# Designing a minibinder for an SMI1/KNR4 family protein

How does a small protein hold on to a surface that mixes exposed backbone, aromatic rings and charges of both signs? Each needs a different partner, and any polar group that gives up its water needs something in return. That is the problem our 88-residue minibinder faces on a bacterial SMI1/KNR4 family protein. Every structure and outcome here is computed, and none comes from an assay.

Our target: MIPYGLSPDQFCQRYRRHLQRTTPTTIDKFRTLLARALPDEPLTGEVQLFLGEDGLDVPEAWLYLSGENNKVDASDPTLFAGKAMDLQLGLQSIPEFDLAYFEGDFGGVTLMANTLKSWLAECWWKAGGWSWPVALTLAVHDGFDDGERIALTETA

Our starting binder: GSLPEKERELRKKLRKLKKELSEKGISIDVIMNDDEKGLPSALVYVSVPLSRVSIVREIVNEIFAEDYNINIEVKENSATVFVKQKEQ

Folding the sequences together gives this model.
Amino acid sequence: MIPYGLSPDQFCQRYRRHLQRTTPTTIDKFRTLLARALPDEPLTGEVQLFLGEDGLDVPEAWLYLSGENNKVDASDPTLFAGKAMDLQLGLQSIPEFDLAYFEGDFGGVTLMANTLKSWLAECWWKAGGWSWPVALTLAVHDGFDDGERIALTETA
Amino acid sequence: GSLPEKERELRKKLRKLKKELSEKGISIDVIMNDDEKGLPSALVYVSVPLSRVSIVREIVNEIFAEDYNINIEVKENSATVFVKQKEQ
């Protein structure tokens, strides 16, 4: 149990430390994704973060891609085939914060959503994702965050 | 329901599948796509030895069979689960 009493900045840093346990694995997964073959066409997309109905579930990230040929043979595992892909990042459950962080006026769900979004973007950039030829943004799906989309790639 | 609602419901069931299989030490890869009618469908690649496929089949049917048509193709060290909307 992490007791109530942290400032917003301390709360965010505690959560970032938690996420950093998975940084190497997340970077490796992004490097594998970046090595996949893409259709020879302009692609746009978004990584969407899902935090669950109340914002406190284990986070999941899905990659949504749009392109005319993105729906080619889904049985070919070497092609990026599909509308949406669960990135399988294996993100950890949230830390055992006191419930007071998530109730009342502290705003813990929003602080965690913004921290997660920023951390994931950093992992993507460290994996070399900025130059990926997909116009790609990152967003939190459920509206718990500041509402800002992060450009993950130069063409976004 | 609408297509966004159908996609959300399928994603929720895929999350439940991932959780239940992970609790049994079984990893999956999930791709969501549209079927020939434009409705949300999924392909689930399951890394599992043949001796454990029955566990996968049981969990998949429990989660999906009421609302979806399920086909499972089995190989020695993997299974592919096809999840499609029911016709009608």

The binder's first strand makes backbone hydrogen bonds to target Lys83, Ala84, Asp86 and Gln88. Its first helix brings in four charged side chains: Glu7, Arg11, Arg15 and Lys18. At each step we compare a variant with the parent, the best design so far, and mutations carry forward only if they improve on it.

## The helix face and nearby strand positions

We begin with R15W and Y45S, which are expected to lower affinity for the target. Binder Arg15 forms a salt bridge with target Glu60. Tryptophan still touches and hydrogen-bonds to that glutamate, but has no charge to offer. That may be the cost, although the serine, which only grazes target Ala74, could share the blame.

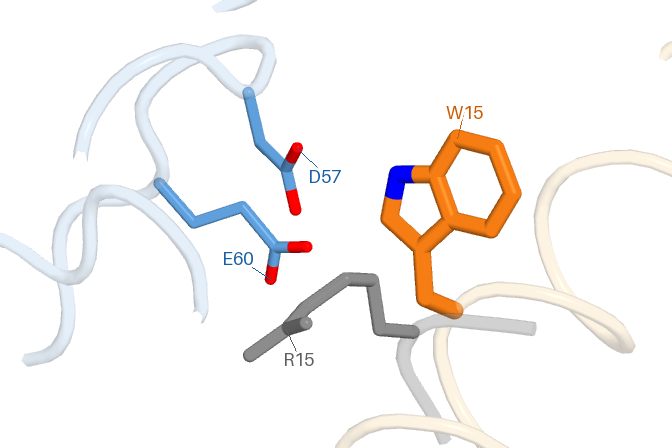
R15W beside target Asp57 and Glu60, with the old side chain gray, the new one orange and target residues blue. Throughout, dashed lines are the polar contacts of just the one model drawn; the discussion ignores those that don't recur across predictions.

Next we evaluate E7R with Y45H. This binder is predicted to bind far more weakly than the parent. Binder Glu7 hydrogen-bonds to target Tyr64 and pairs with Lys83, so an arginine there plausibly meets repulsion. The variant has no reliable bound arrangement in which to check that.

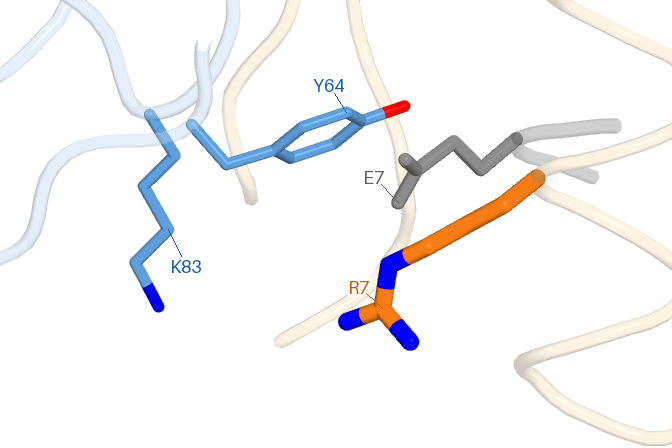
E7R with target Tyr64 and Lys83.

Now it is R11Y with N33S, and the result is a far looser binder in the prediction. In the parent, Arg11 lies against target Phe50 and Trp62 and hydrogen-bonds to Tyr64, while binder Asn33 touches target Gly82. The variant cannot be placed with confidence, so we cannot say which contacts fail.

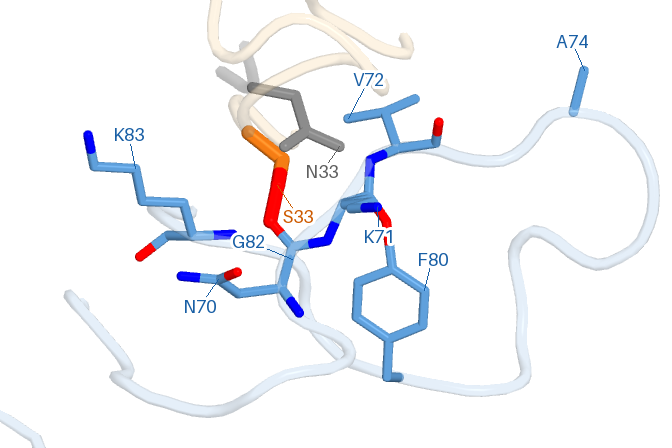
N33S among target residues including Lys71, Val72 and Gly82.

R11Q and L43R render the modelled binder much less sticky, again with no dependable complex. Glutamine may be too short to cover the target's aromatic rings as Arg11 does. Binder Leu43 has no steady target contact, but a charge there could disturb the binder's own fold.

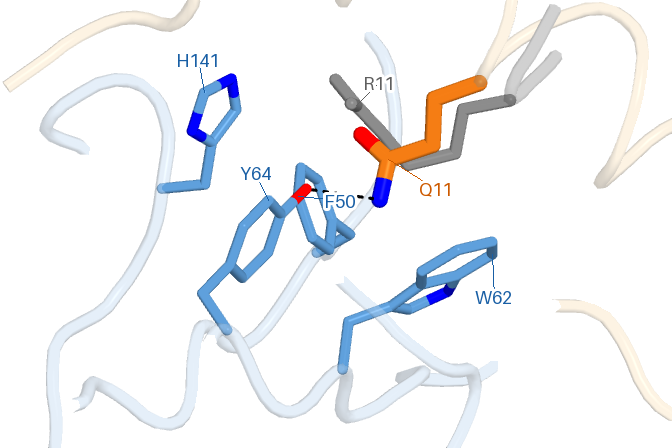
R11Q with target Phe50, Trp62, Tyr64 and His141.

## The paired strand

The variant with I31F and N33D gains predicted affinity and becomes the parent. Where binder Ile31 only brushes the surface, phenylalanine settles against target Phe80, Ala81 and Met85. Binder Asp33 keeps the contact with target Gly82 and adds Val72. Better nonpolar burial is a likely reason, though the mutations arrive together and the helix contacts shift too, with binder Arg8 gaining a salt bridge to target Glu53.

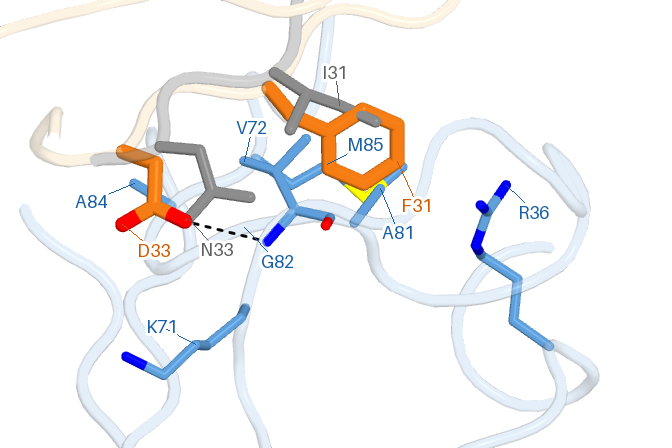
I31F and N33D with target residues including Val72, Ala81, Gly82 and Met85.

V30Y with Y45A is expected to lower affinity. Binder Val30 pairs backbone to backbone with target Asp86. Tyrosine touches more of the target and still hydrogen-bonds to Asp86, but the backbone pairing disappears, perhaps because the ring crowds the strands. Binder Ala45 also gives up the contact with target Pro77.

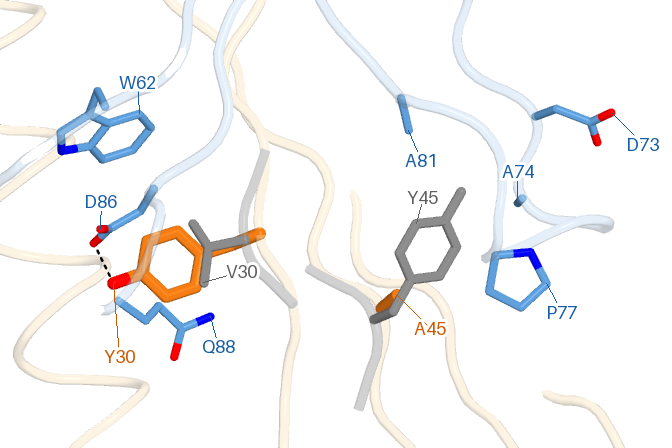
V30Y and Y45A with target residues including Trp62, Pro77 and Asp86.

We evaluate V30A with F31I, and predicted binding is far weaker than the parent's. Binder Ala30 keeps the backbone bond to target Asp86 but no longer rests against it, while binder Ile31 loses target Phe80 and Met85. Shrinking both side chains probably leaves the strand poorly packed.

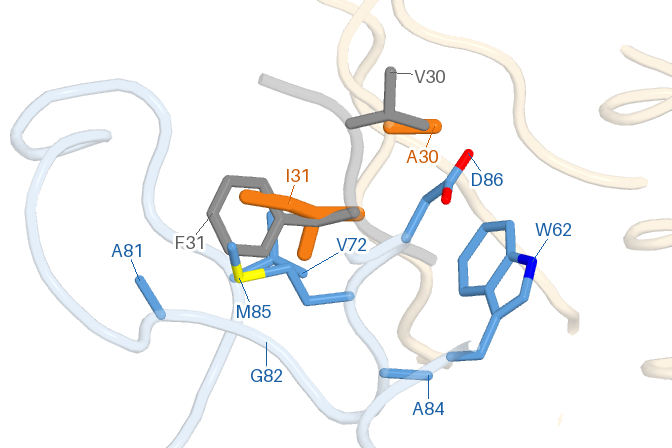
V30A and F31I with target residues including Trp62, Ala81, Met85 and Asp86.

## Along the helix

Here it is E7W with K18N, and we get a much looser predicted binder, with no trustworthy placement. In the parent, Glu7 hydrogen-bonds to target Tyr64, and binder Lys18 bridges to target Asp86. Removing both charges may leave the helix poorly anchored.

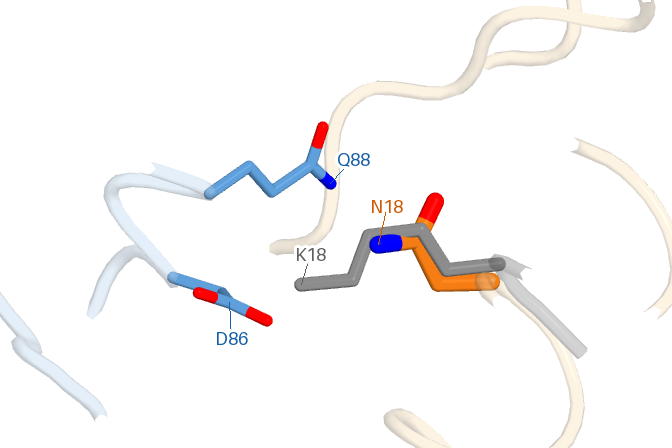
K18N with target Asp86 and Gln88.

R11Y and Y45V make the binder far less sticky, by computation. Binder Tyr11 still lies on target Phe50 and Trp62 and adds a hydrogen bond to Glu60, while binder Val45 loses target Pro77. Other contacts come and go, and they do not clearly explain so large a drop.

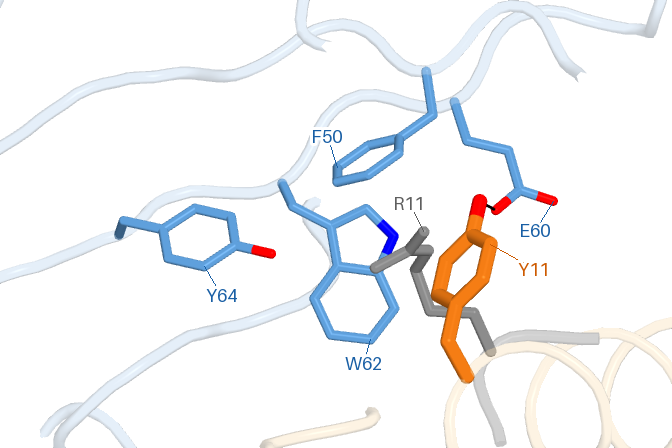
R11Y with target Phe50, Glu60, Trp62 and Tyr64.

The K18A and D33E variant loses predicted affinity. Alanine gives up the lysine's salt bridge to target Asp86 and its contact with Gln88. On the binder's strand, Glu33 keeps the charge but only skims the target loop where aspartate meets Val72 and Gly82. Either loss could matter.

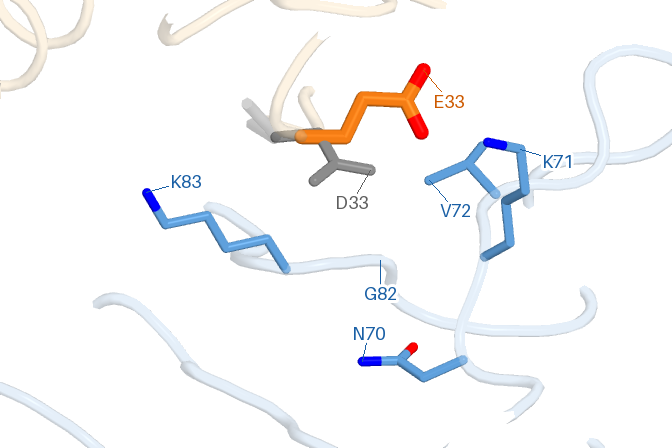
D33E with target Asn70, Lys71, Val72, Gly82 and Lys83.

## Around the target's loops

D29Q with F31I is expected to reduce affinity. Binder position 29 makes only glancing contact before and after. Isoleucine at 31 reaches target Val72 and Ala81 but again loses Phe80 and Met85, which strengthens the case for the aromatic ring.

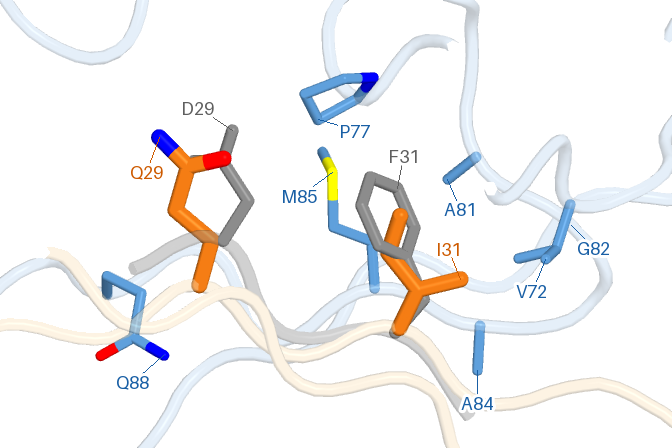
D29Q and F31I with target residues including Pro77, Ala81, Met85 and Gln88.

We evaluate D29E with R57E. This binder is predicted to bind far more strongly, and it becomes the parent. Binder Asp29 hardly reaches target Arg36, whereas glutamate, one methylene longer, forms a salt bridge with it. Binder Glu7 also recovers its bridge to target Lys83. Reach is an attractive explanation, but binder Glu57, on the second helix, could contribute without any steady contact.

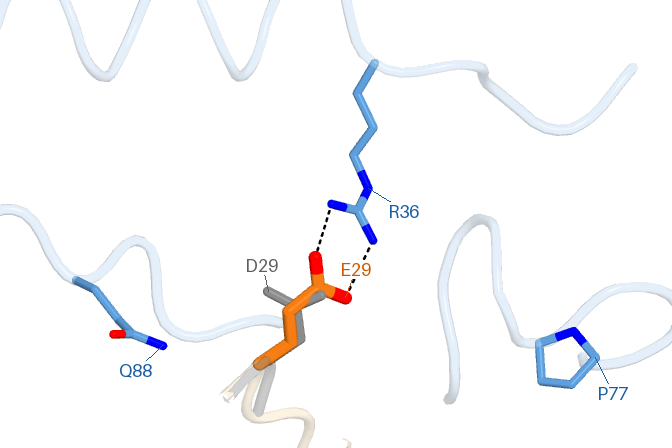
D29E with target Arg36, Pro77 and Gln88.

Now it is R8K with K18Q, and the result is predicted to be about as tight as the parent, which we keep. Binder Lys8 preserves the salt bridge to target Glu53. Binder Gln18 still touches target Gln88 but loses the bridge to Asp86, suggesting that this charge pair is dispensable here.

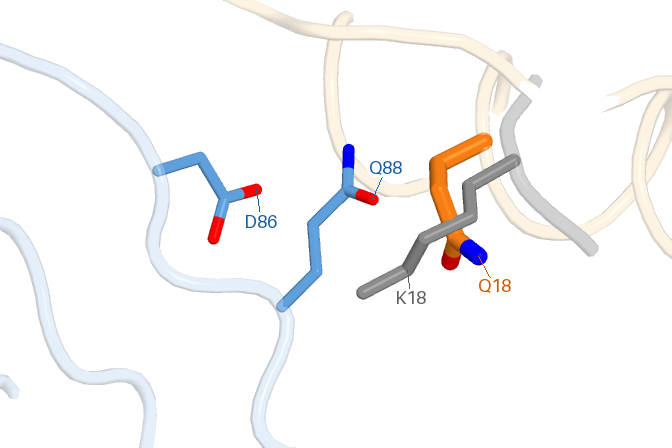
K18Q with target Asp86 and Gln88.

## The binder's sheet and its surroundings

V30Y and D34W render the modelled binder less sticky. Tyrosine again loses the backbone pairing with target Asp86. Tryptophan spreads over target Tyr64, Lys83 and Ala84, but sacrifices the salt bridge from binder Asp34 to that lysine. The extra surface apparently does not repay the lost polar bonds.

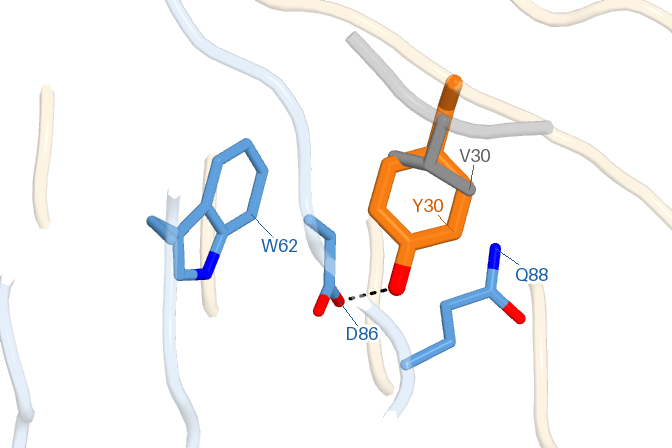
V30Y with target Trp62, Asp86 and Gln88.

The F31V and D33M variant loses a great deal of predicted affinity. Valine touches target Gly82 and leaves the Phe80, Ala81 and Met85 patch behind. In this parent, Asp33 forms a salt bridge with target Lys71, which neutral methionine cannot make. Both losses plausibly contribute.

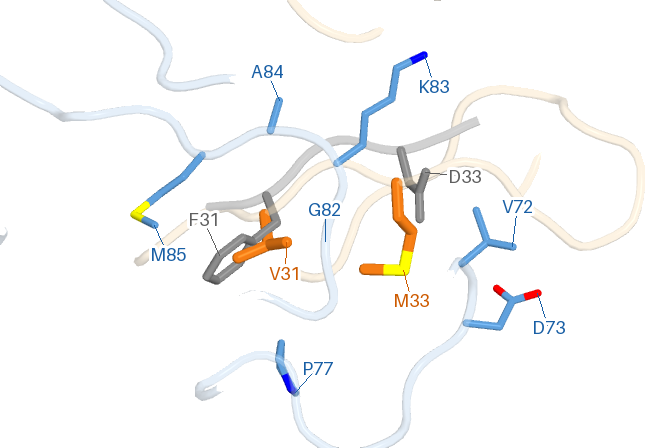
F31V and D33M with target residues including Val72, Gly82, Lys83 and Met85.

P40V with Y45M, both on the binder's second strand, is expected to raise affinity, and we carry both forward. Position 40 has no steady target contact either way, and methionine only grazes target Pro77, where tyrosine packs and hydrogen-bonds. Those contacts do not explain the gain. Valine may suit a strand better than proline, and binder Leu14 now meets target Trp62.

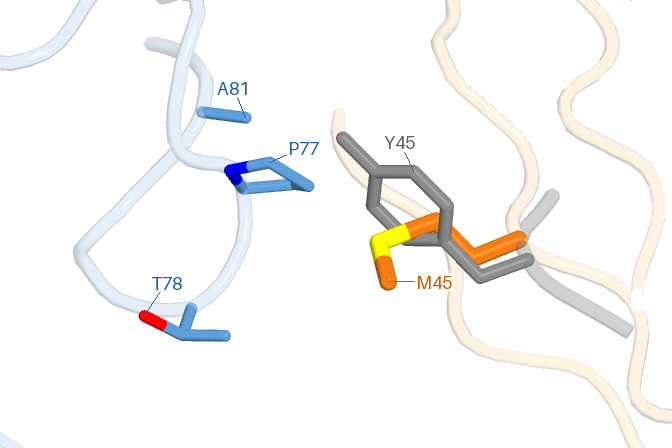
Y45M with target Pro77, Thr78 and Ala81.

We evaluate R8V with D33N, and computed binding is far weaker than the parent's. Valine loses a light touch on target Glu53, while asparagine touches more of the target's loop, adding Lys71 and Val72. Both mutations remove a charge near an opposite one, and binder Arg15 loses its bridge to target Glu60, so the cause may be electrostatic.

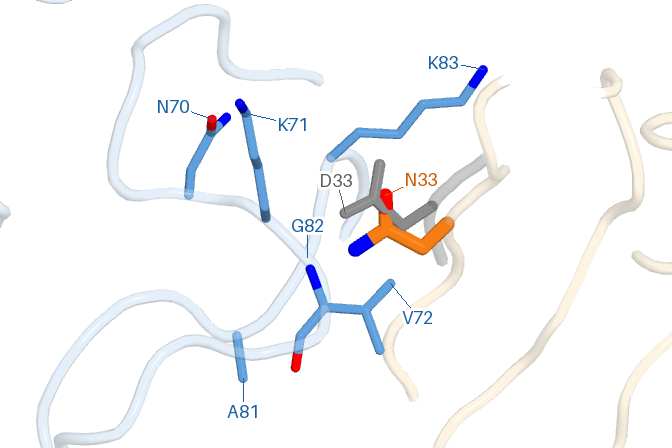
D33N with target residues including Lys71, Val72 and Gly82.

## The whole interface

The best design carries D29E, I31F, N33D, P40V, Y45M and R57E, and is predicted to bind far better than the start, with a confidently modelled interface.

Its sequence: GSLPEKERELRKKLRKLKKELSEKGISIEVFMDDDEKGLVSALVMVSVPLSRVSIVEEIVNEIFAEDYNINIEVKENSATVFVKQKEQ

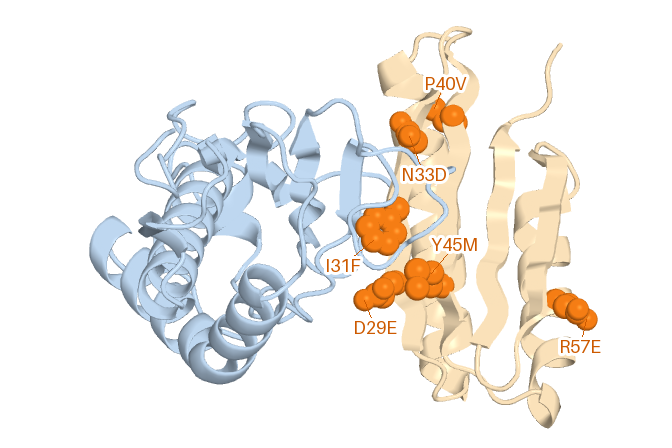
The final complex, with the target pale blue, the binder pale orange and side chains that differ from the start as orange spheres.

So what does this target want? The predictions favor a binder strand whose Val30 and Met32 pair with the target's backbone and rest on its Trp62. Along that strand, they favor a glutamate at 29 long enough to reach target Arg36, a phenylalanine at 31 against target Phe80, Ala81 and Met85, and aspartates at 33 and 34 near target Lys71 and Lys83. On the second strand, Val40 and Met45 are favored as a pair.

On the binder's helix, they favor Glu7 facing target Lys83, Arg11 across the target's aromatic rings, and positive side chains at 8 and 15 near target Glu53 and Glu60. Binder position 18 appears to tolerate glutamine.

Because the mutations come in pairs, each preference is an inference. With that caution, the predictions argue against a bulky ring at 30, a smaller side chain at 31, replacing Arg11, and trading the binder's matched charges for bulk.